User: The target is bacterial phenylalanine--tRNA ligase.

Target sequence: MFHQLEGLVVDEHCTFANLKGLLQNFLNLFFEKEIPLRFRPGYFPFTEPSAEVDIKYNDKWLEVLGCGMVHPNVLRTVNIDPEKYTGFAFGIGLERLAMLRYGIHDTRMMFENDVRFLEQF

Starting minibinder: MIIIIRIRVGDDTYTFVFDDDDVDDDDDVVKAKEIEVSSGNVVFTFALALVTNGGKPQFVLYIRARPLQ

Modelled complex:
Amino acid sequence: MFHQLEGLVVDEHCTFANLKGLLQNFLNLFFEKEIPLRFRPGYFPFTEPSAEVDIKYNDKWLEVLGCGMVHPNVLRTVNIDPEKYTGFAFGIGLERLAMLRYGIHDTRMMFENDVRFLEQF
Amino acid sequence: MIIIIRIRVGDDTYTFVFDDDDVDDDDDVVKAKEIEVSSGNVVFTFALALVTNGGKPQFVLYIRARPLQ
């Protein structure tokens, strides 16, 4: 079970640079300071190019979200003319961000505790 | 410009759609949605806004998280 936010933007002239800007602004607002980002090649079935986004937090690069430009064939499938429109998409892991910013425990630690609890009974 | 946001928290799913055709040219904020959602020991607050600031629309995504106390 994951807590996540997914976004899709379609516009006549949106670009990967627009996607980068949206994500930079979001992360700066979430962490309440300027957060260094890096984009790494990723592989998602509905986007090309695809990227994984890391932030520099406490001197470490940490993966926090995935994104990319919507593949033209996906736009065509939903009757959006890929010659007139582009799109981008992103997926944000809410548990990961909550843990990093506020120290709230992630779901993986909850599952590990559940296994040990079951062994007791 | 069309923006679709899907938020999944626990078993709950929320979908928001923003379209700049609803823009009042004189407004700095075109559309804003705010929700507060809890799952387990976490409370999320989402603020989603399409903002023009006298220029082309920009989508602003704001999230806070806090422990449920």

Every structure and outcome here reflects how a prediction model sees the interface, not a laboratory measurement.

What do the binder mutations I3→V and Y62→A do?

Reply: Binder I3, on strand 1, rests against target V9, and Y62, on strand 5, against target L29. Predicted affinity is about the same, so the starting design remains the incumbent, the best so far. V3 keeps its contact while A62 only grazes L29, suggesting that the tyrosine ring contributes little.

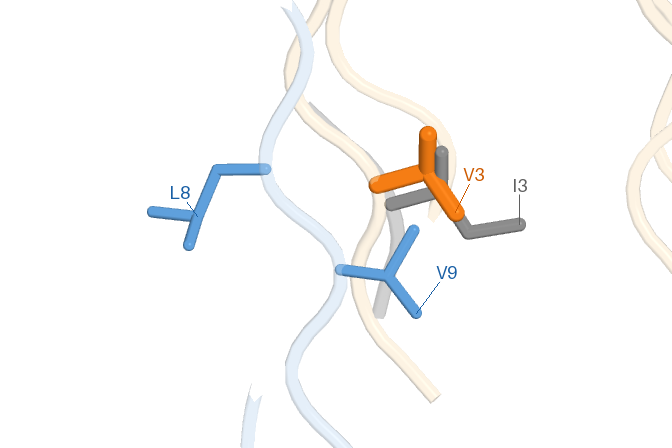
I3→V beside target L8 and V9, with the old side chain gray, the new one orange and target residues blue. The close-ups each come from a single predicted structure, whose polar contacts are dashed; the text goes by what most predictions agree on, which may be fewer bonds.

User: What about R6→L with L61→V?

Reply: Binder R6, on strand 1, pairs its backbone with target E6, while L61, on strand 5, touches target L5 and F26. The calculation strongly disfavors this mutant. It finds no reliable placement, so there are no contacts to explain why.

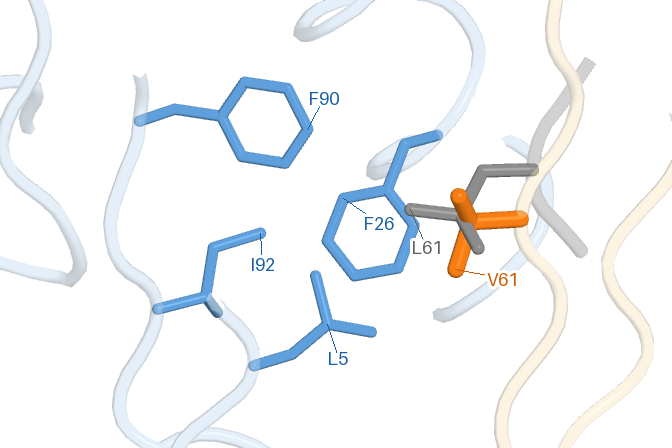
L61→V with target L5, F26, F90 and I92.

User: And S39→V with I63→V?

Reply: Binder S39, on strand 3, hydrogen-bonds to target H3, and I63, on strand 5, lies against target F26 and F30. Predicted affinity increases, making this the incumbent. V39 meets target H3 and F111, and V63 keeps both phenylalanines. Binder N41 gains hydrogen bonds and packing with target M110, though some packing elsewhere is lost. Closer engagement around M110 and F111 may explain the gain, but neither mutation is isolated.

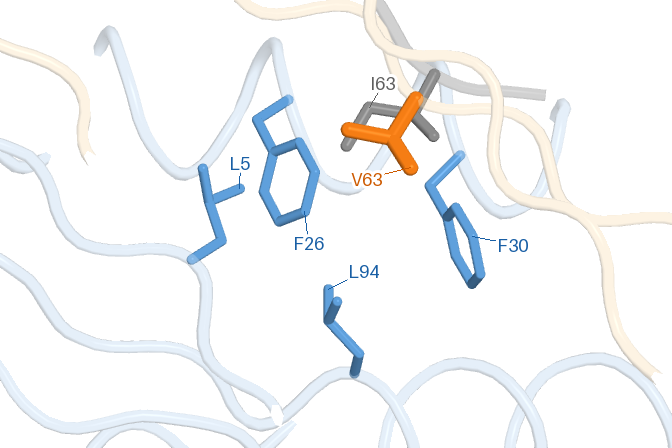
I63→V among target L5, F26, F30 and L94.

User: How do R6→E and F46→L compare with that?

Reply: In the incumbent, R6 also forms a salt bridge with target E6, and F46, on strand 4, touches target L5 and L94. Predicted affinity decreases sharply. The new glutamate keeps the backbone bond but faces a like charge, and L46 loses L94. Repulsion and thinner packing could both contribute.

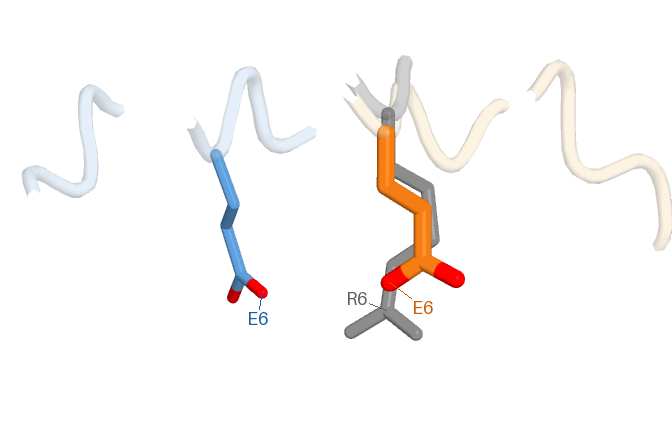
R6→E opposite target E6.

User: What happens with R6→Y and L61→F?

Reply: Binder R6 pairs with target E6, and L61 contacts target L5, F26 and F90. By the model, this mutant is much less likely to bind. Y6 lies against E6 without a salt bridge, and F61 trades target L5 for L22. The lost charge pair or the ring's different fit may be responsible.

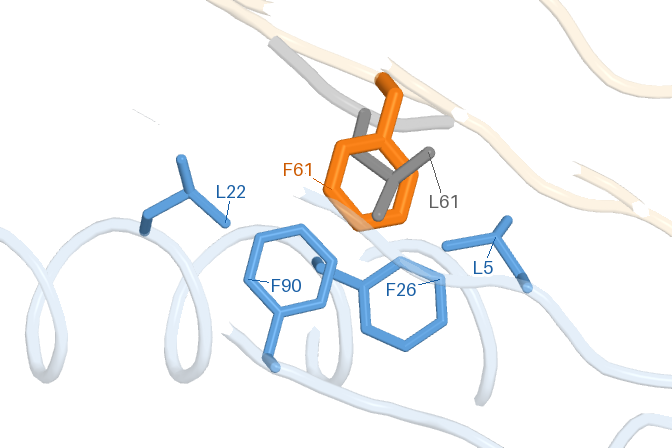
L61→F among target L5, L22, F26 and F90.

User: What about V9→P with L61→R?

Reply: Binder V9, on strand 1, only brushes target H3 and L94, while L61 sits against target L5, F26 and F90. The calculation disfavors the pair. P9 touches target M1 and H3, but R61 loses the leucine's partners and merely grazes target L29. A charge probably suits that hydrophobic patch poorly, and proline may also strain the strand.

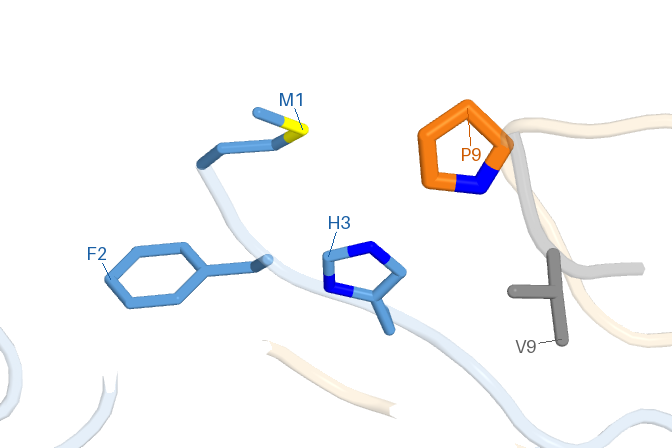
V9→P near target M1, F2 and H3, with the old binder overlaid on the new pose.

User: And N41→R with R66→Y?

Reply: Binder N41, in a loop, hydrogen-bonds to the backbone of target M110 and E112 and touches M110, F111, F117 and L118. Binder R66, on strand 5, skims target Y102. Predicted affinity hardly moves, and the incumbent stays. R41 keeps only the backbone pairing with M110, and Y66 remains peripheral. The contacts do not explain why losing so much costs so little.

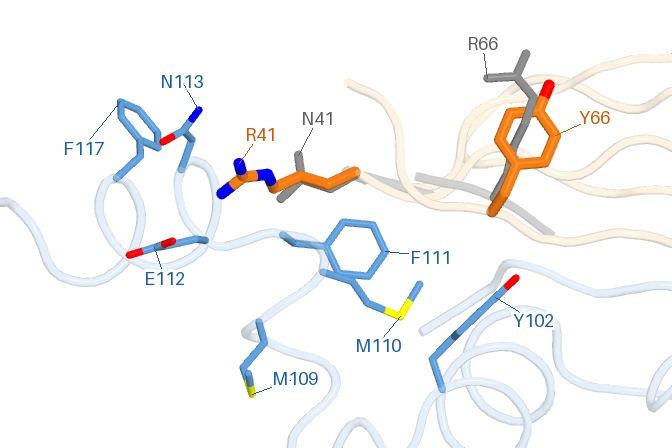
N41→R and R66→Y with target Y102, M110, F111, E112 and F117.

User: What do I3→S and A65→K do?

Reply: Binder I3 touches target V9. A65, on strand 5, meets target F30 and hydrogen-bonds through its backbone to target Y102. Binding becomes far less likely in the model, which yields no dependable complex. Serine may give up useful hydrophobic surface, or lysine may fit badly among the aromatic rings, but both ideas are conjecture.

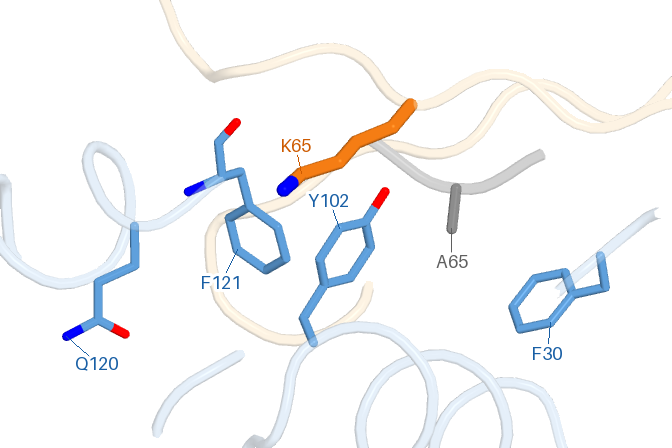
A65→K near target F30, Y102, Q120 and F121, with the mutant overlaid on the earlier design's pose.

User: How about I3→M with N41→W?

Reply: Binder I3 rests on target V9, and N41 engages the stretch from target M110 to L118. Predicted affinity decreases. M3 retains its contact. W41 touches target I104, M110 and F117 and bonds to the backbone of M109 and M110, but lacks F111, E112 and L118. Since arginine shed those contacts without evident cost, tryptophan's bulk or the methionine seems a likelier cause.

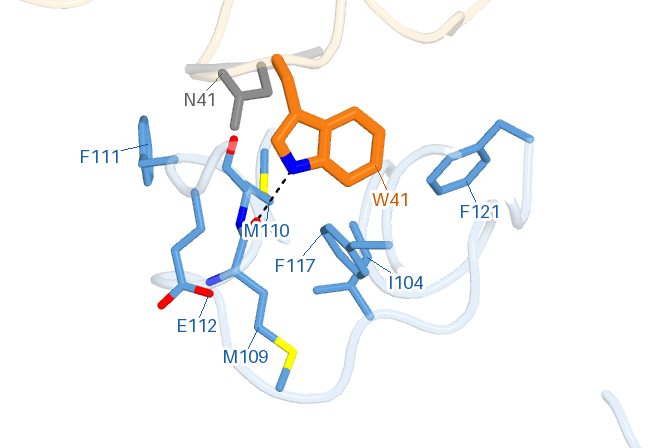
N41→W among target I104, M109, M110, F111, E112 and F117.

User: And R6→L with G40→D?

Reply: Binder R6 makes the salt bridge to target E6, and loop residue G40 lightly touches target M110 and F111. This mutant is heavily disfavored by the calculation. L6 keeps only the backbone bond, D40 grazes target E95, and binder N41 loses its hydrogen bonds to M110. Both the missing charge pair and a disturbed loop are plausible causes.

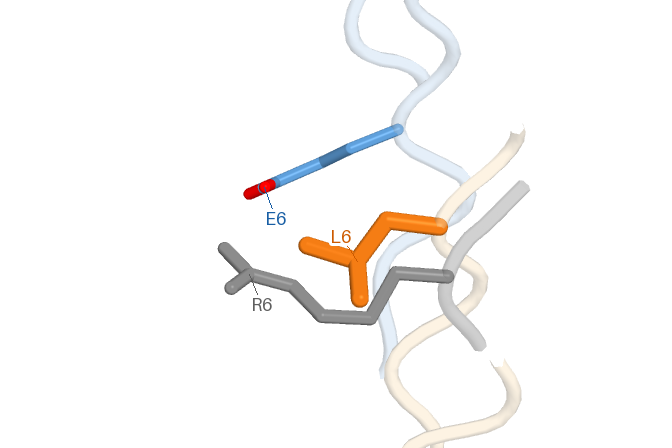
R6→L opposite target E6.

User: What follows from I2→W and I5→Y?

Reply: Both lie on binder strand 1, where I2 pairs its backbone with target V10 and I5 skims target L5, E6, G7 and F90. Predicted affinity decreases steeply, and no trustworthy pose emerges. The large rings might obstruct strand pairing, though no contacts are available to show it.

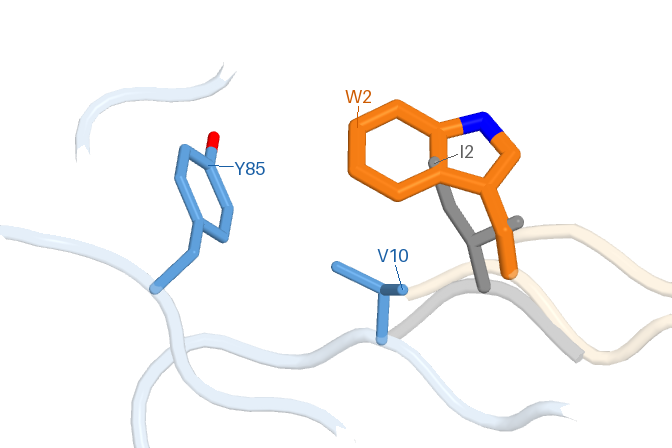
I2→W beside target V10 and Y85.

User: What about I3→V with V42→F?

Reply: Binder I3 contacts target V9, and V42, on strand 4, contacts target A98, M110 and F121. The calculation favors this mutant, which becomes the incumbent. V3 keeps its partner, while F42 spans target A98, Y102, I104 and M110. Binder F44, F59 and P67 also gain packing. The ring probably fills this hydrophobic surface better, as I3→V made no evident difference earlier, albeit in another pairing.

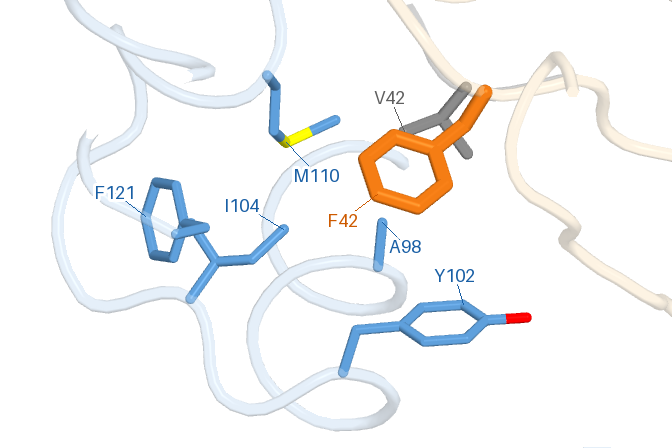
V42→F among target A98, Y102, I104, M110 and F121.

User: And M1→E with V63→L?

Reply: The binder's terminal M1 lies against target V9 and D11, and V63 against target F26 and F30. The model rates binding much less likely. E1 keeps its neighbors but brings negative charge close to D11. L63 additionally reaches target L94, while binder F42, F59 and L61 lose contacts. Repulsion, crowding by leucine, or both may be at work.

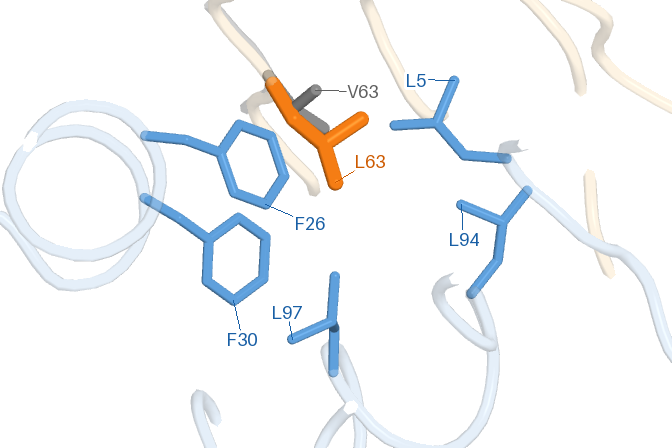
V63→L among target L5, F26, F30, L94 and L97.

User: What do R8→T and K56→R do?

Reply: Binder R8, on strand 1, pairs its backbone with target Q4 and forms a salt bridge with target E6. Loop residue K56 just reaches target D11. The calculation has no clear preference, so the incumbent stands. T8 keeps the backbone bond, and R56 makes no lasting contact. This salt bridge appears dispensable, perhaps because binder R6 already pairs with E6.

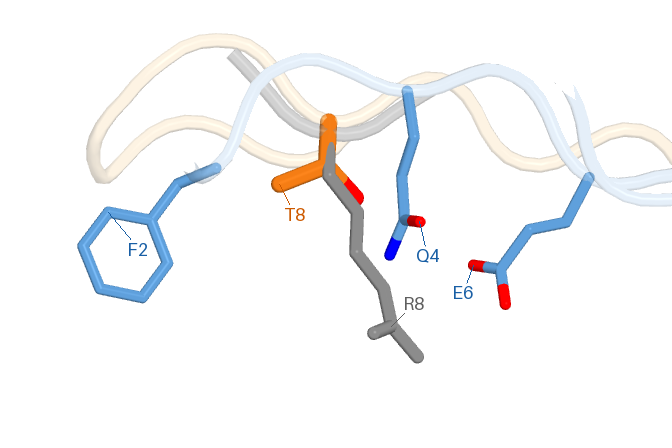
R8→T near target F2, Q4 and E6.

User: How about V60→S with R66→S?

Reply: Both sit on binder strand 5, V60 brushing target N25 and L29, and R66 brushing target Y102. Predicted affinity holds roughly steady, and neither mutation is kept. S60 has no persistent contact and S66 still skims Y102, consistent with positions at the margin of the interface.

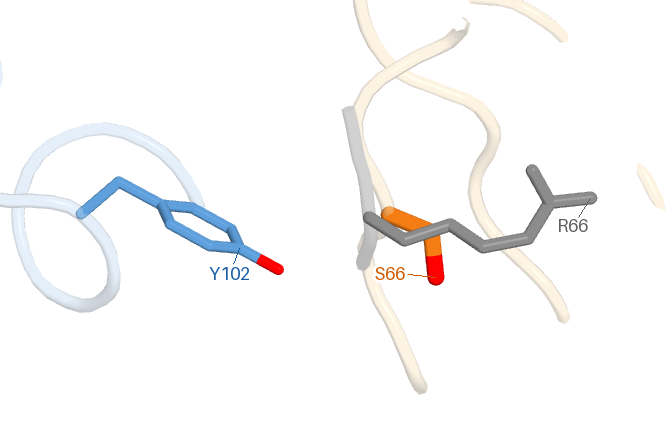
R66→S beside target Y102.

User: And R6→M with L61→K?

Reply: Binder R6 offsets the charge of target E6, and L61 covers target L5, F26 and F90. There is a large decrease in predicted affinity. M6 retains only the backbone bond, and K61 leaves the patch to graze target L29, as arginine did. Losing a salt bridge and hydrophobic packing together probably accounts for it.

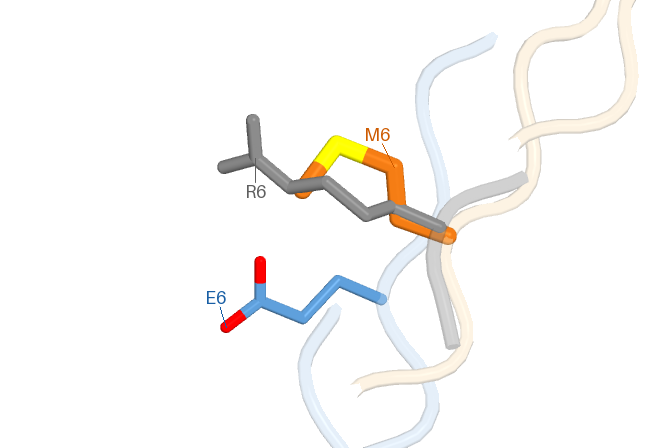
R6→M opposite target E6.

User: What happens with R8→T and A65→V?

Reply: Binder R8 bonds to target Q4 and E6, while A65 touches target F30 and hydrogen-bonds to target Y102. By the model, this mutant is more likely to bind, and it becomes the incumbent. T8 keeps the Q4 bond but not the salt bridge. V65 preserves alanine's contacts and adds packing against target A98, R101 and Y102. Because R8→T made little difference alongside K56→R, valine's extra hydrophobic surface is the likelier source of the gain.

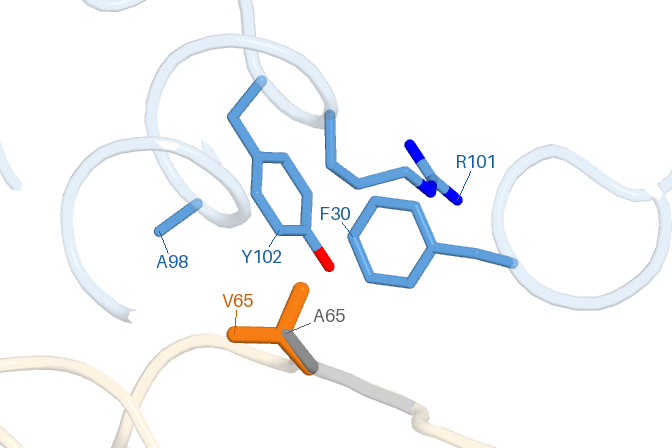
A65→V among target F30, A98, R101 and Y102.

User: Which design comes out best overall?

Reply: It carries I3→V, R8→T, S39→V, V42→F, I63→V and A65→V. The calculation favors it greatly over the start, and its interface is confidently predicted.

Final sequence: MIVIIRITVGDDTYTFVFDDDDVDDDDDVVKAKEIEVSVGNFVFTFALALVTNGGKPQFVLYVRVRPLQ

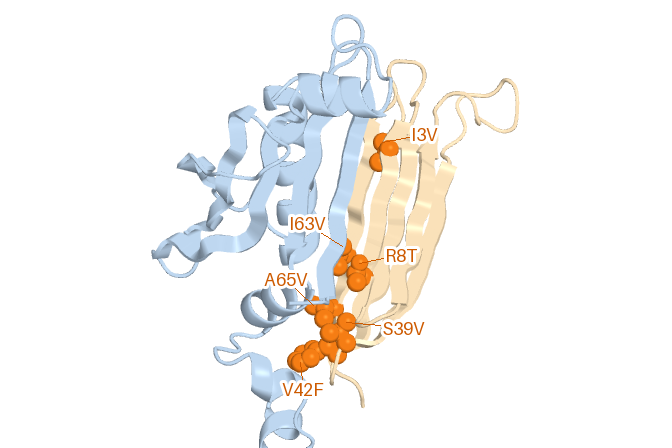
The whole final complex, with the target pale blue, the binder pale orange and side chains that differ from the start as orange spheres.

User: What does this target want from a binder?

Reply: The predictions favor a paired strand beside a hydrophobic face. Binder positions 2, 4, 6 and 8 make backbone hydrogen bonds with target V10, L8, E6 and Q4. Arginine seems preferred at position 6, opposite E6: every replacement is strongly disfavored, although each comes with a second mutation.

On the hydrophobic face, binder F44, F46, L61 and V63 cover target L5, F26, F30 and L94. The favored designs also place valine at 39 against target H3 and F111, phenylalanine at 42 against target Y102, I104 and M110, and valine at 65 against target F30, A98 and Y102. Binder positions 8, 56, 60, 62 and 66 appear tolerant of the substitutions tried, and 41 accepts arginine as well as asparagine.

With the caution that all mutations come in pairs, the predictions argue against acidic residues facing target E6 or D11 or replacing binder G40, charges at binder 61 or 65, and bulky rings at 2, 5 or 41. Hydrophobicity alone seems insufficient, since mutants with valine or phenylalanine at 61, or leucine at 63, are also disfavored. The predictions favor nonpolar side chains whose size and shape match each patch.